# Side-chain changes in a nanobody modelled against an FCD domain-containing protein

A histidine projects from a helix of the target, a bacterial FCD domain-containing protein, into a site lined with hydrophobic side chains and bordered by charged ones. The binder is a 119-residue nanobody, numbered sequentially. All structures and binding outcomes here come from computation, not experiment.

Target sequence: MVQHSGLTQERWSSFSLLHQILMIGNEMNRAKKLFSPLDKTGLIFCYERVIYLTDLTVKSNPMRGLRKELLRWRDLVAEEYINLMSAEAIMPDINRHLKIFKSLLLLNPESAGQIPYLIKS

Starting nanobody: QVQLVESGGGLVQPGGSLRLSCAASGSISSLFLVGWYRQAPGEQRESVASMLNTGSTYYADSVKGRFTISRDNAKNTVALQMNSLKPEDTAVYYCHAIRDYGDDYDQYWGQGTQVTVSS

Computed backbone of the complex, before any changes:
Amino acid sequence: MVQHSGLTQERWSSFSLLHQILMIGNEMNRAKKLFSPLDKTGLIFCYERVIYLTDLTVKSNPMRGLRKELLRWRDLVAEEYINLMSAEAIMPDINRHLKIFKSLLLLNPESAGQIPYLIKS
Amino acid sequence: QVQLVESGGGLVQPGGSLRLSCAASGSISSLFLVGWYRQAPGEQRESVASMLNTGSTYYADSVKGRFTISRDNAKNTVALQMNSLKPEDTAVYYCHAIRDYGDDYDQYWGQGTQVTVSS
């Protein structure tokens, strides 16, 4: 895996949990824009960044309930990522992407406030 | 590189108001998030208020209803209006920003401005 991220665990842990969720949401919003016209390579890179940042977030926040929710959410993204990497890839589904994106924002009442701006046009 | 410079701190009585301002060297409309943190002596630095590039705002529970974050794109400033101030609001207040480079993020801090609430 080729990753060119300057975001170390130390740097990421310096952001608040709310800001970490909002920044991961920013990556999901960036990915949203790559569905039409489809940019498969760009989507792959976005999902790799999302998974990486989610893993940093899990390590930054050792609370068991939140950790479980983040790992479940990570699995949803990983499923979409695996589909994109498959030789028999099914067309990426924007509606599934938006459901996954919404479920991230729902992890925190304050980040849920972004839903009307980013998901419900 | 973004430079942030705070102003507007000072001494105020409980129940009073102050308005903090933060001037940015780069366009604030290009930043993912602008906001304010504070740090009291012996305490951890905490987020007080944030504003996303979408216009959405977030506040710490301890300041909701009393503090308002705003921005002025023409003056390239971010402000924090602080009303109904309490002694527990005494802290150094830091302007904060997050820049999105696409494949990385950076965070920037001002040098801080002291707010003291005491009778």

Each variant is made from, and compared with, the best design so far, called the working design. Changes are always to the nanobody.

## Q107W

In CDR3, Q107 hydrogen-bonds to target S14 and rests against target F15. With tryptophan here, the variant is predicted to underperform the starting design by far. It cannot be placed reliably, probably because the rigid indole fits poorly where a slim, polar amide sits.

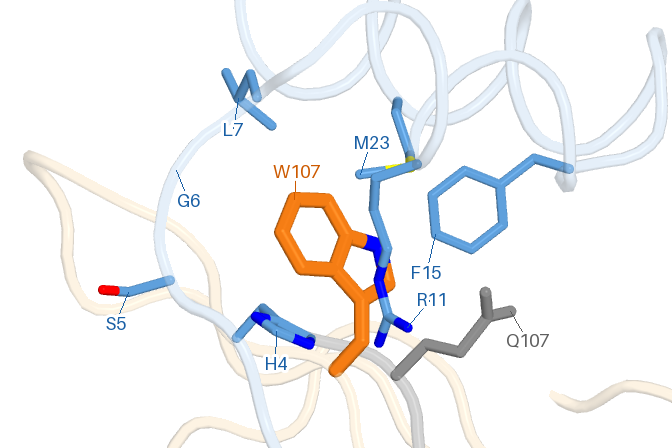
Q107W near target R11 and F15, with the old side chain gray, the new one orange and target residues blue. In every panel, a dashed line is a polar contact in that particular model; the text follows the consensus of the predictions, so the two can differ.

## F32G

F32 in CDR1 lies against target L22, M23 and N26. Following its change to glycine, predicted binding is greatly reduced. No dependable pose emerges, suggesting that the ring provides essential cover for this stretch of helix.

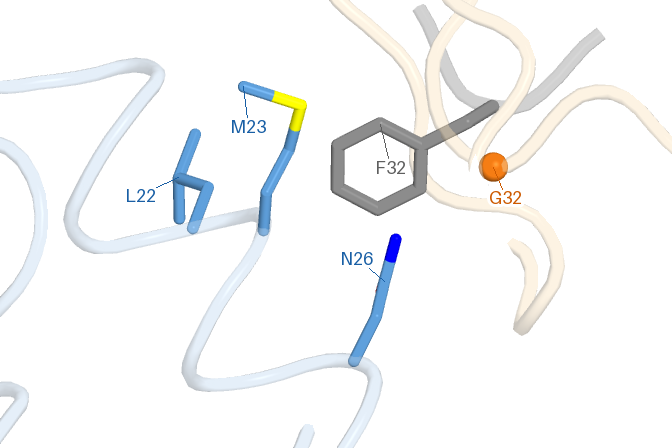
F32G beside target L22, M23 and N26.

## Y105G and D106A

In CDR3, Y105 contacts target L7, M23 and E27 and hydrogen-bonds to target R11, M23, N26 and E27, while D106 forms a salt bridge with target R11. The computed verdict on changing both is much weaker binding. The pose becomes uncertain, and the loss cannot be divided between the ring and the charge.

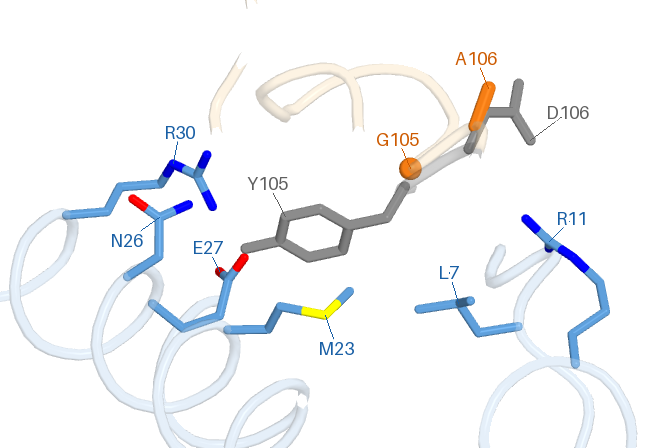
Y105G and D106A, overlaid on the earlier pose, near target R11, M23, N26 and E27.

## G102E

G102 in CDR3 only grazes target R30 and R49. The glutamate variant is predicted to bind about as well, and is not kept. Its side chain leans on target R30 without forming a salt bridge, so the opposite charges apparently contribute little.

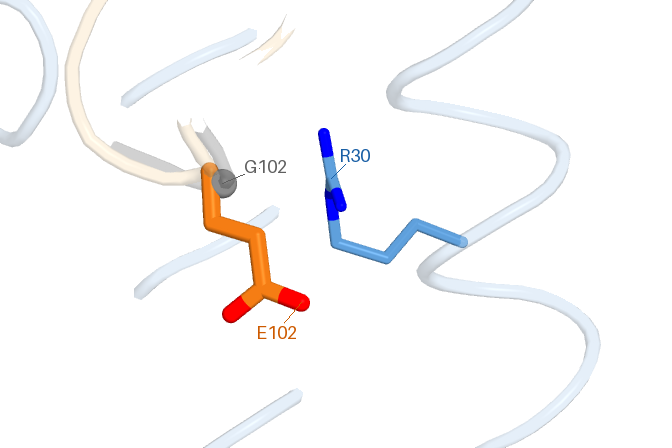
G102E beside target R30.

## L33R

L33 in CDR1 sits against target H19, the histidine of the site. Arginine here is predicted to fall far short of the working design. No reliable pose is found, plausibly because a long, charged side chain is hard to bury beside the imidazole.

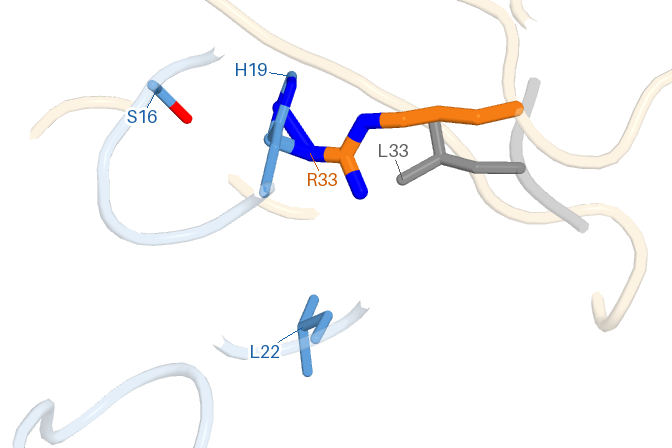
L33R near target S16, H19 and L22.

## F32Y

This change adds a hydroxyl to the ring covering target L22, M23 and N26. Predicted binding is essentially unaltered, and phenylalanine stays. Y32 still meets target M23 and N26 and hydrogen-bonds to the backbone of target L22. Set beside the glycine result, this suggests that the ring matters more than the hydroxyl.

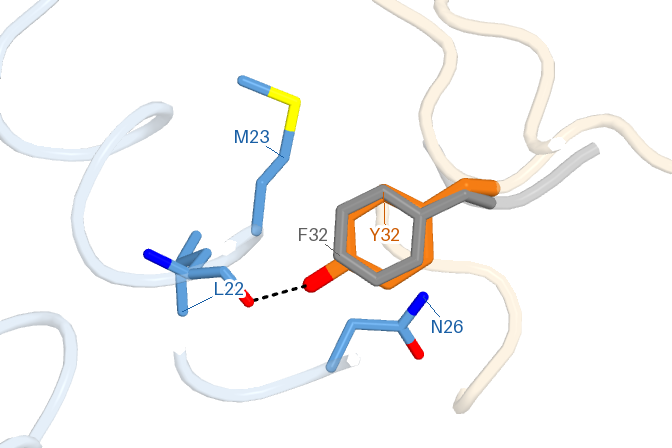
F32Y beside target L22, M23 and N26.

## Y105V

Here Y105, which spans target L7 to E27, changes without its neighbor D106. The computed verdict is greatly reduced binding, with no trustworthy pose. Valine is hydrophobic but lacks tyrosine's reach and hydroxyl, so nonpolar character alone seems insufficient.

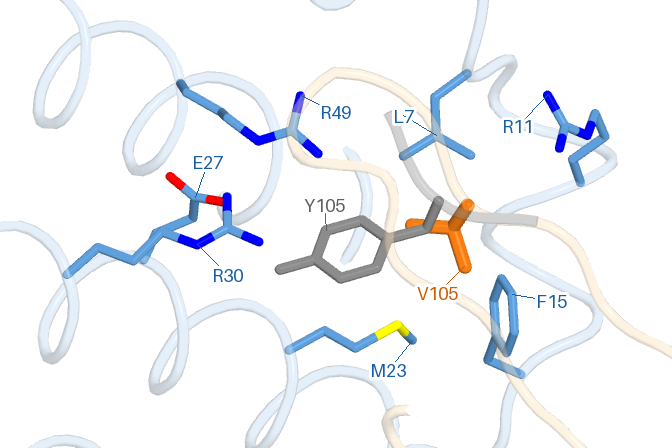
Y105V near target L7, R11, M23 and E27.

## F32Y and S56M

The tyrosine change at the ring facing target L22, M23 and N26 is now paired with methionine at CDR2 S56, which hydrogen-bonds to target Q114. Modelled binding is better, and this variant becomes the working design.

The pose shifts. Y32 hydrogen-bonds to target N26, E27 and the M23 backbone, while M56 meets target G25, N26, N29, F101 and L118. Nanobody L52, T54 and Y58 release target Q114, and L52, N53 and T54 engage target N26. Since F32Y alone is neutral, the gain probably involves S56M, though it may need both changes.

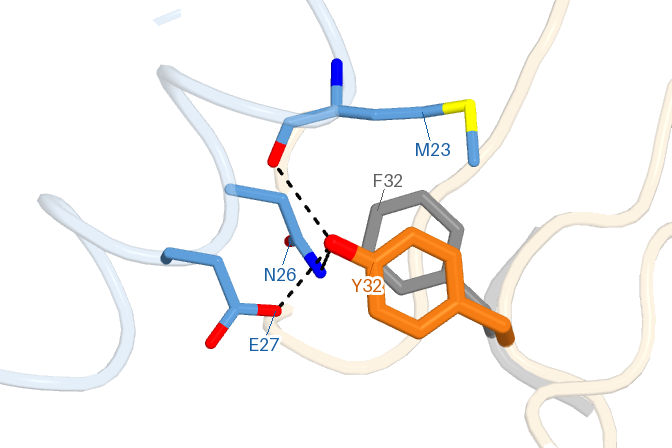
F32Y near target M23, N26 and E27, with the old binder overlaid on the new pose.

## D103G

D103 in CDR3 hydrogen-bonds through its backbone to the backbone of target G6 and L7. The glycine variant is predicted to outperform the working design and replaces it.

G103 only brushes target L7, E27, R30 and R49. The pose moves again: Y32 trades its hydrogen bonds for contact with target L22 and a bond to that residue's backbone, and M56 reaches target G113. Glycine's backbone freedom may let the loop settle more comfortably.

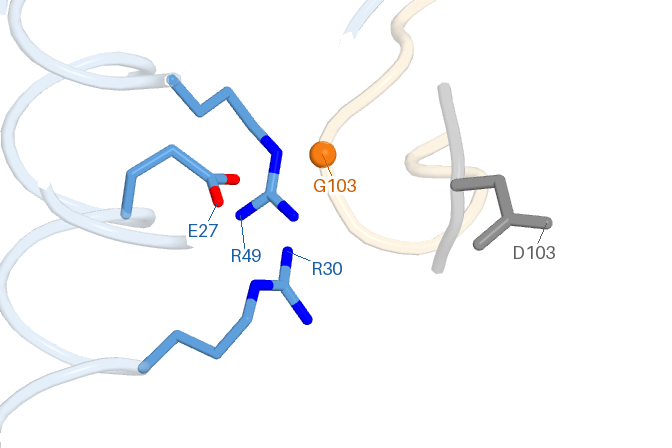
D103G near target E27, R30 and R49, with the old binder overlaid on the new pose.

## I98V

I98 in CDR3 touches target F15, H19 and M23. Following the change to valine, predicted binding is reduced, and isoleucine stays. V98 reaches only target F15, and nanobody Y32 loses its packing against target L22. Isoleucine's extra carbon seems to fill useful space.

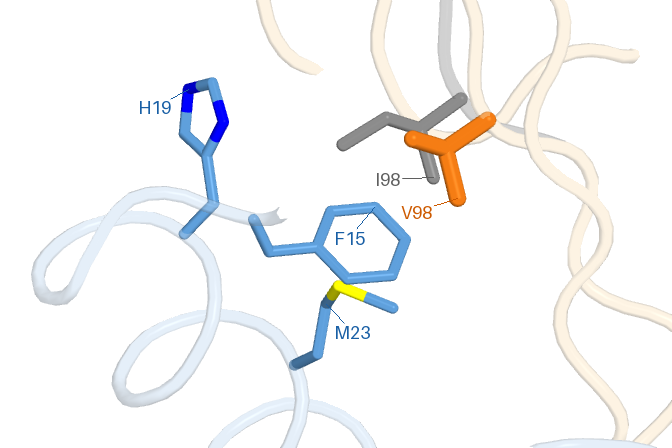
I98V beside target F15, H19 and M23.

## Y58I

Y58 in CDR2 lies against target L18, L22 and E110. The computed verdict on isoleucine is improved binding, and the change is carried forward.

I58 touches only target E110. Elsewhere, nanobody L52 regains target Q114, T54 meets target Y117 and Q107 bonds to the target S14 backbone, while S50 loses its hydrogen bond to target H19. The smaller side chain may let neighboring residues seat more closely.

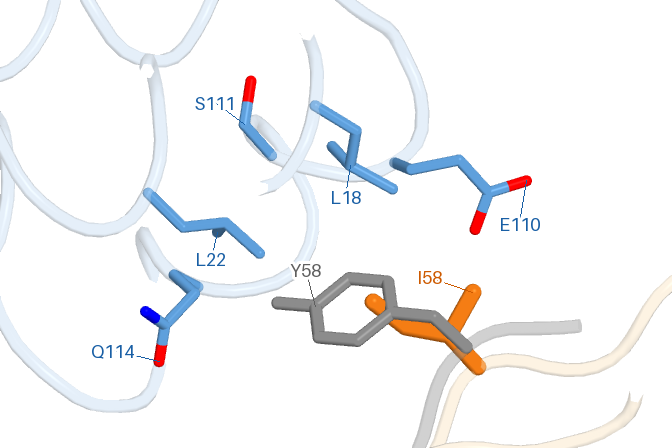
Y58I near target L18, L22, E110 and Q114.

## G55N

G55 in CDR2 makes no lasting contact with the target. The asparagine variant is judged equivalent in predicted binding and is not kept. N55 also stays clear of the target, which probably explains the tolerance.

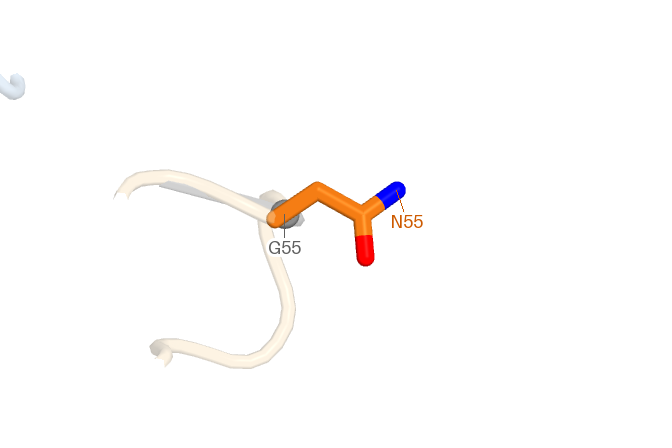
G55N, with no target residue close enough to be drawn.

## D100W

D100 in CDR3 hydrogen-bonds to target N26 and forms a salt bridge with target R30, despite the like charge of target E27 nearby. Tryptophan is predicted to underperform it by a wide margin. The pose is no longer well defined, likely because a bulky, neutral ring cannot stand in for the carboxylate at this polar patch.

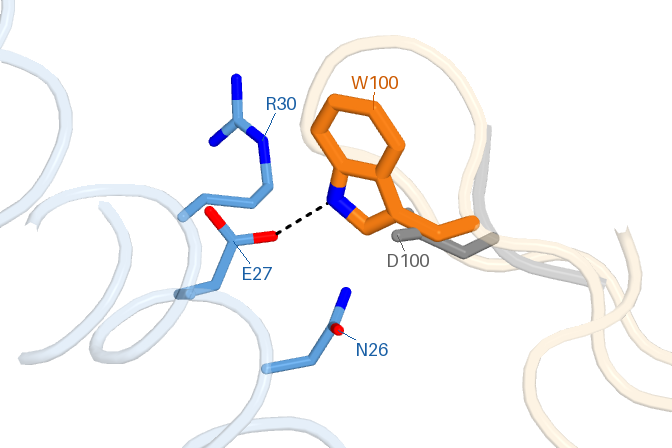
D100W beside target N26, E27 and R30.

## L52F

L52 in CDR2 nestles against target L22 and Q114. Following the change to phenylalanine, predicted binding is sharply reduced.

The pose shifts, with F52 meeting target H19 and L22. Nanobody S50 and I58 pick up target H19 and M56 reaches target L22, but Y32, L33 and T54 lose their packing against target L22, H19 and Y117, respectively. The ring appears too large for the space leucine occupies.

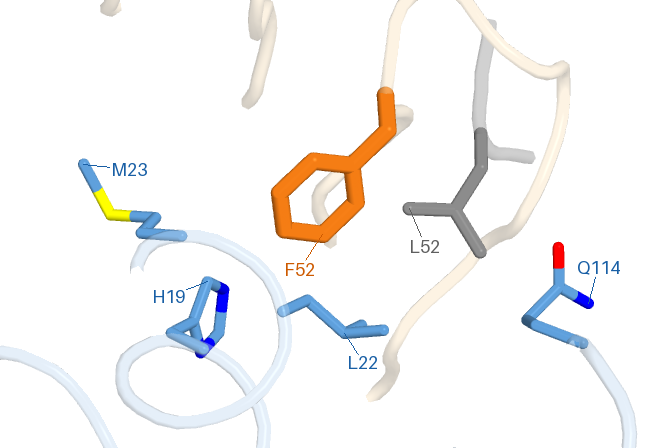
L52F near target H19, L22, M23 and Q114.

## G103S

G103 lies at the fringe of target S5, E27, R30 and R49. The computed verdict on serine is much weaker binding. S103 skims target S5 and R49, the nanobody G102 backbone bonds to target R30, and L52 loses target Q114. These modest differences do not explain so large a drop, though the loop may favor a conformation best suited to glycine.

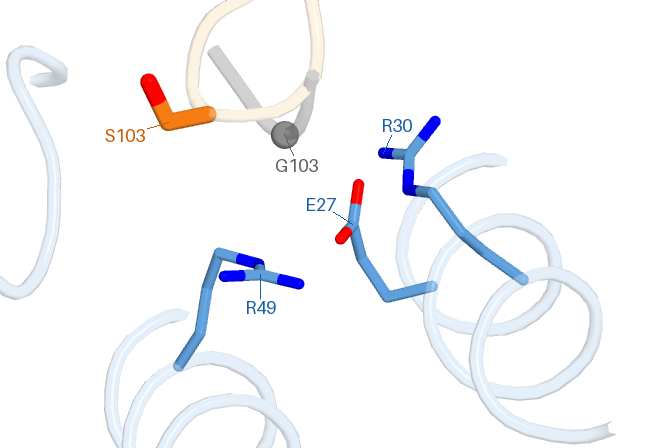
G103S near target E27, R30 and R49.

## M56A

M56 now rests on target G113, Q114 and Y117. The alanine variant is judged about equal in modelled binding, and methionine stays. A56 keeps only target Y117, while nanobody S50 recovers its hydrogen bond to target H19. Despite the earlier gain with S56M, the long side chain seems dispensable in this pose.

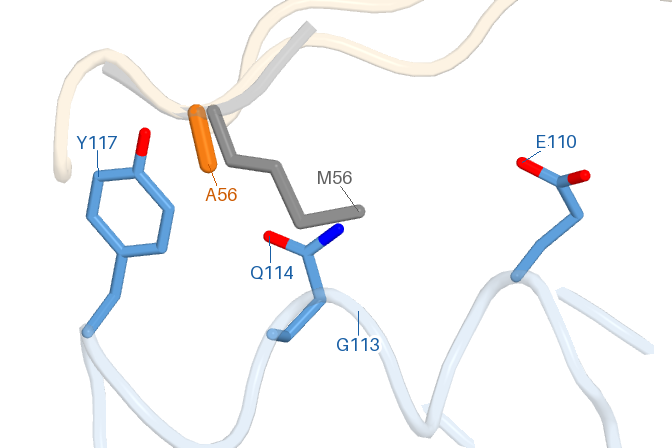
M56A near target G113, Q114 and Y117.

## G102R and G103W

Both glycines pass lightly by target R30 and R49, and G103 also approaches target S5 and E27. The double variant is predicted to underperform the working design and is dropped. R102 finds no steady partner, while W103 lies against target R30, F45 and R49. Lost flexibility or positive charge near the target arginines could outweigh the added contact, but neither change is tested alone.

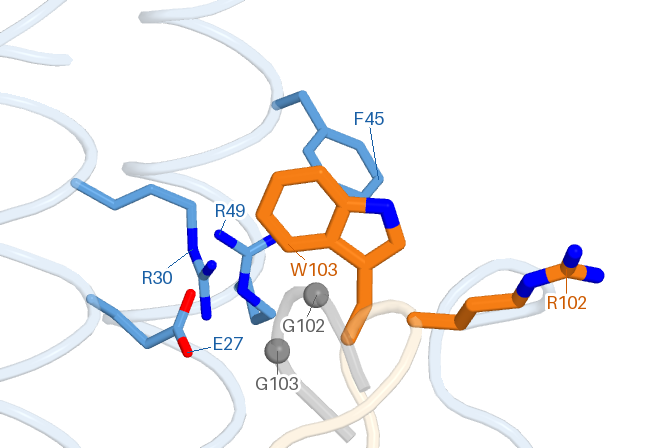
G102R and G103W near target E27, R30, F45 and R49.

## S50G

S50 in CDR2 is only marginally in touch with target H19. Following the change to glycine, predicted binding is essentially unaltered, and serine stays. G50 makes no lasting contact, so the hydroxyl appears to add little.

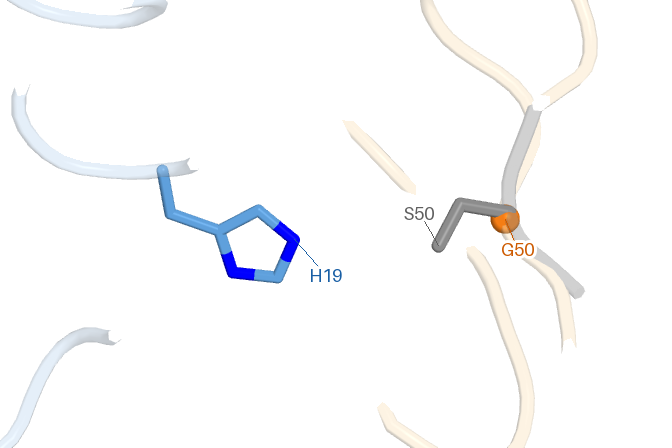
S50G near target H19.

## The final design

The best design carries F32Y, S56M, Y58I and D103G. It is predicted to bind far better than the starting nanobody, with a confidently modelled interface.

Final nanobody: QVQLVESGGGLVQPGGSLRLSCAASGSISSLYLVGWYRQAPGEQRESVASMLNTGMTIYADSVKGRFTISRDNAKNTVALQMNSLKPEDTAVYYCHAIRDYGGDYDQYWGQGTQVTVSS

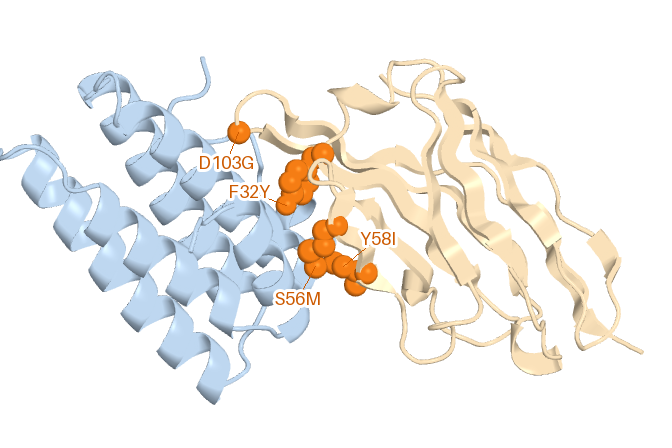
The final complex, with the target pale blue, the binder pale orange and side chains that differ from the start as orange spheres.

## What this target wants from a binder

The predictions favor closely fitted nonpolar side chains over target F15, H19, L22 and M23. On the nanobody, that means phenylalanine or tyrosine at 32, leucine at 33 and 52, and isoleucine at 98. Around this core they favor specific polar partners: Y105 reaching target M23, N26 and E27, D100 facing target N26 and R30, and Q107 beside target S14. Nanobody D104 and D106 pair with target R11 in the model, although neither is tested alone.

Modelled binding also benefits from glycine at nanobody position 103 and from isoleucine in place of tyrosine at 58. Positions 50, 55, 56 and 102 each tolerate an alternative with little effect. The predictions argue against extra bulk at 52, 100 or 107, arginine at 33, smaller side chains at 32, 98 or 105, and even a side chain as small as serine at 103.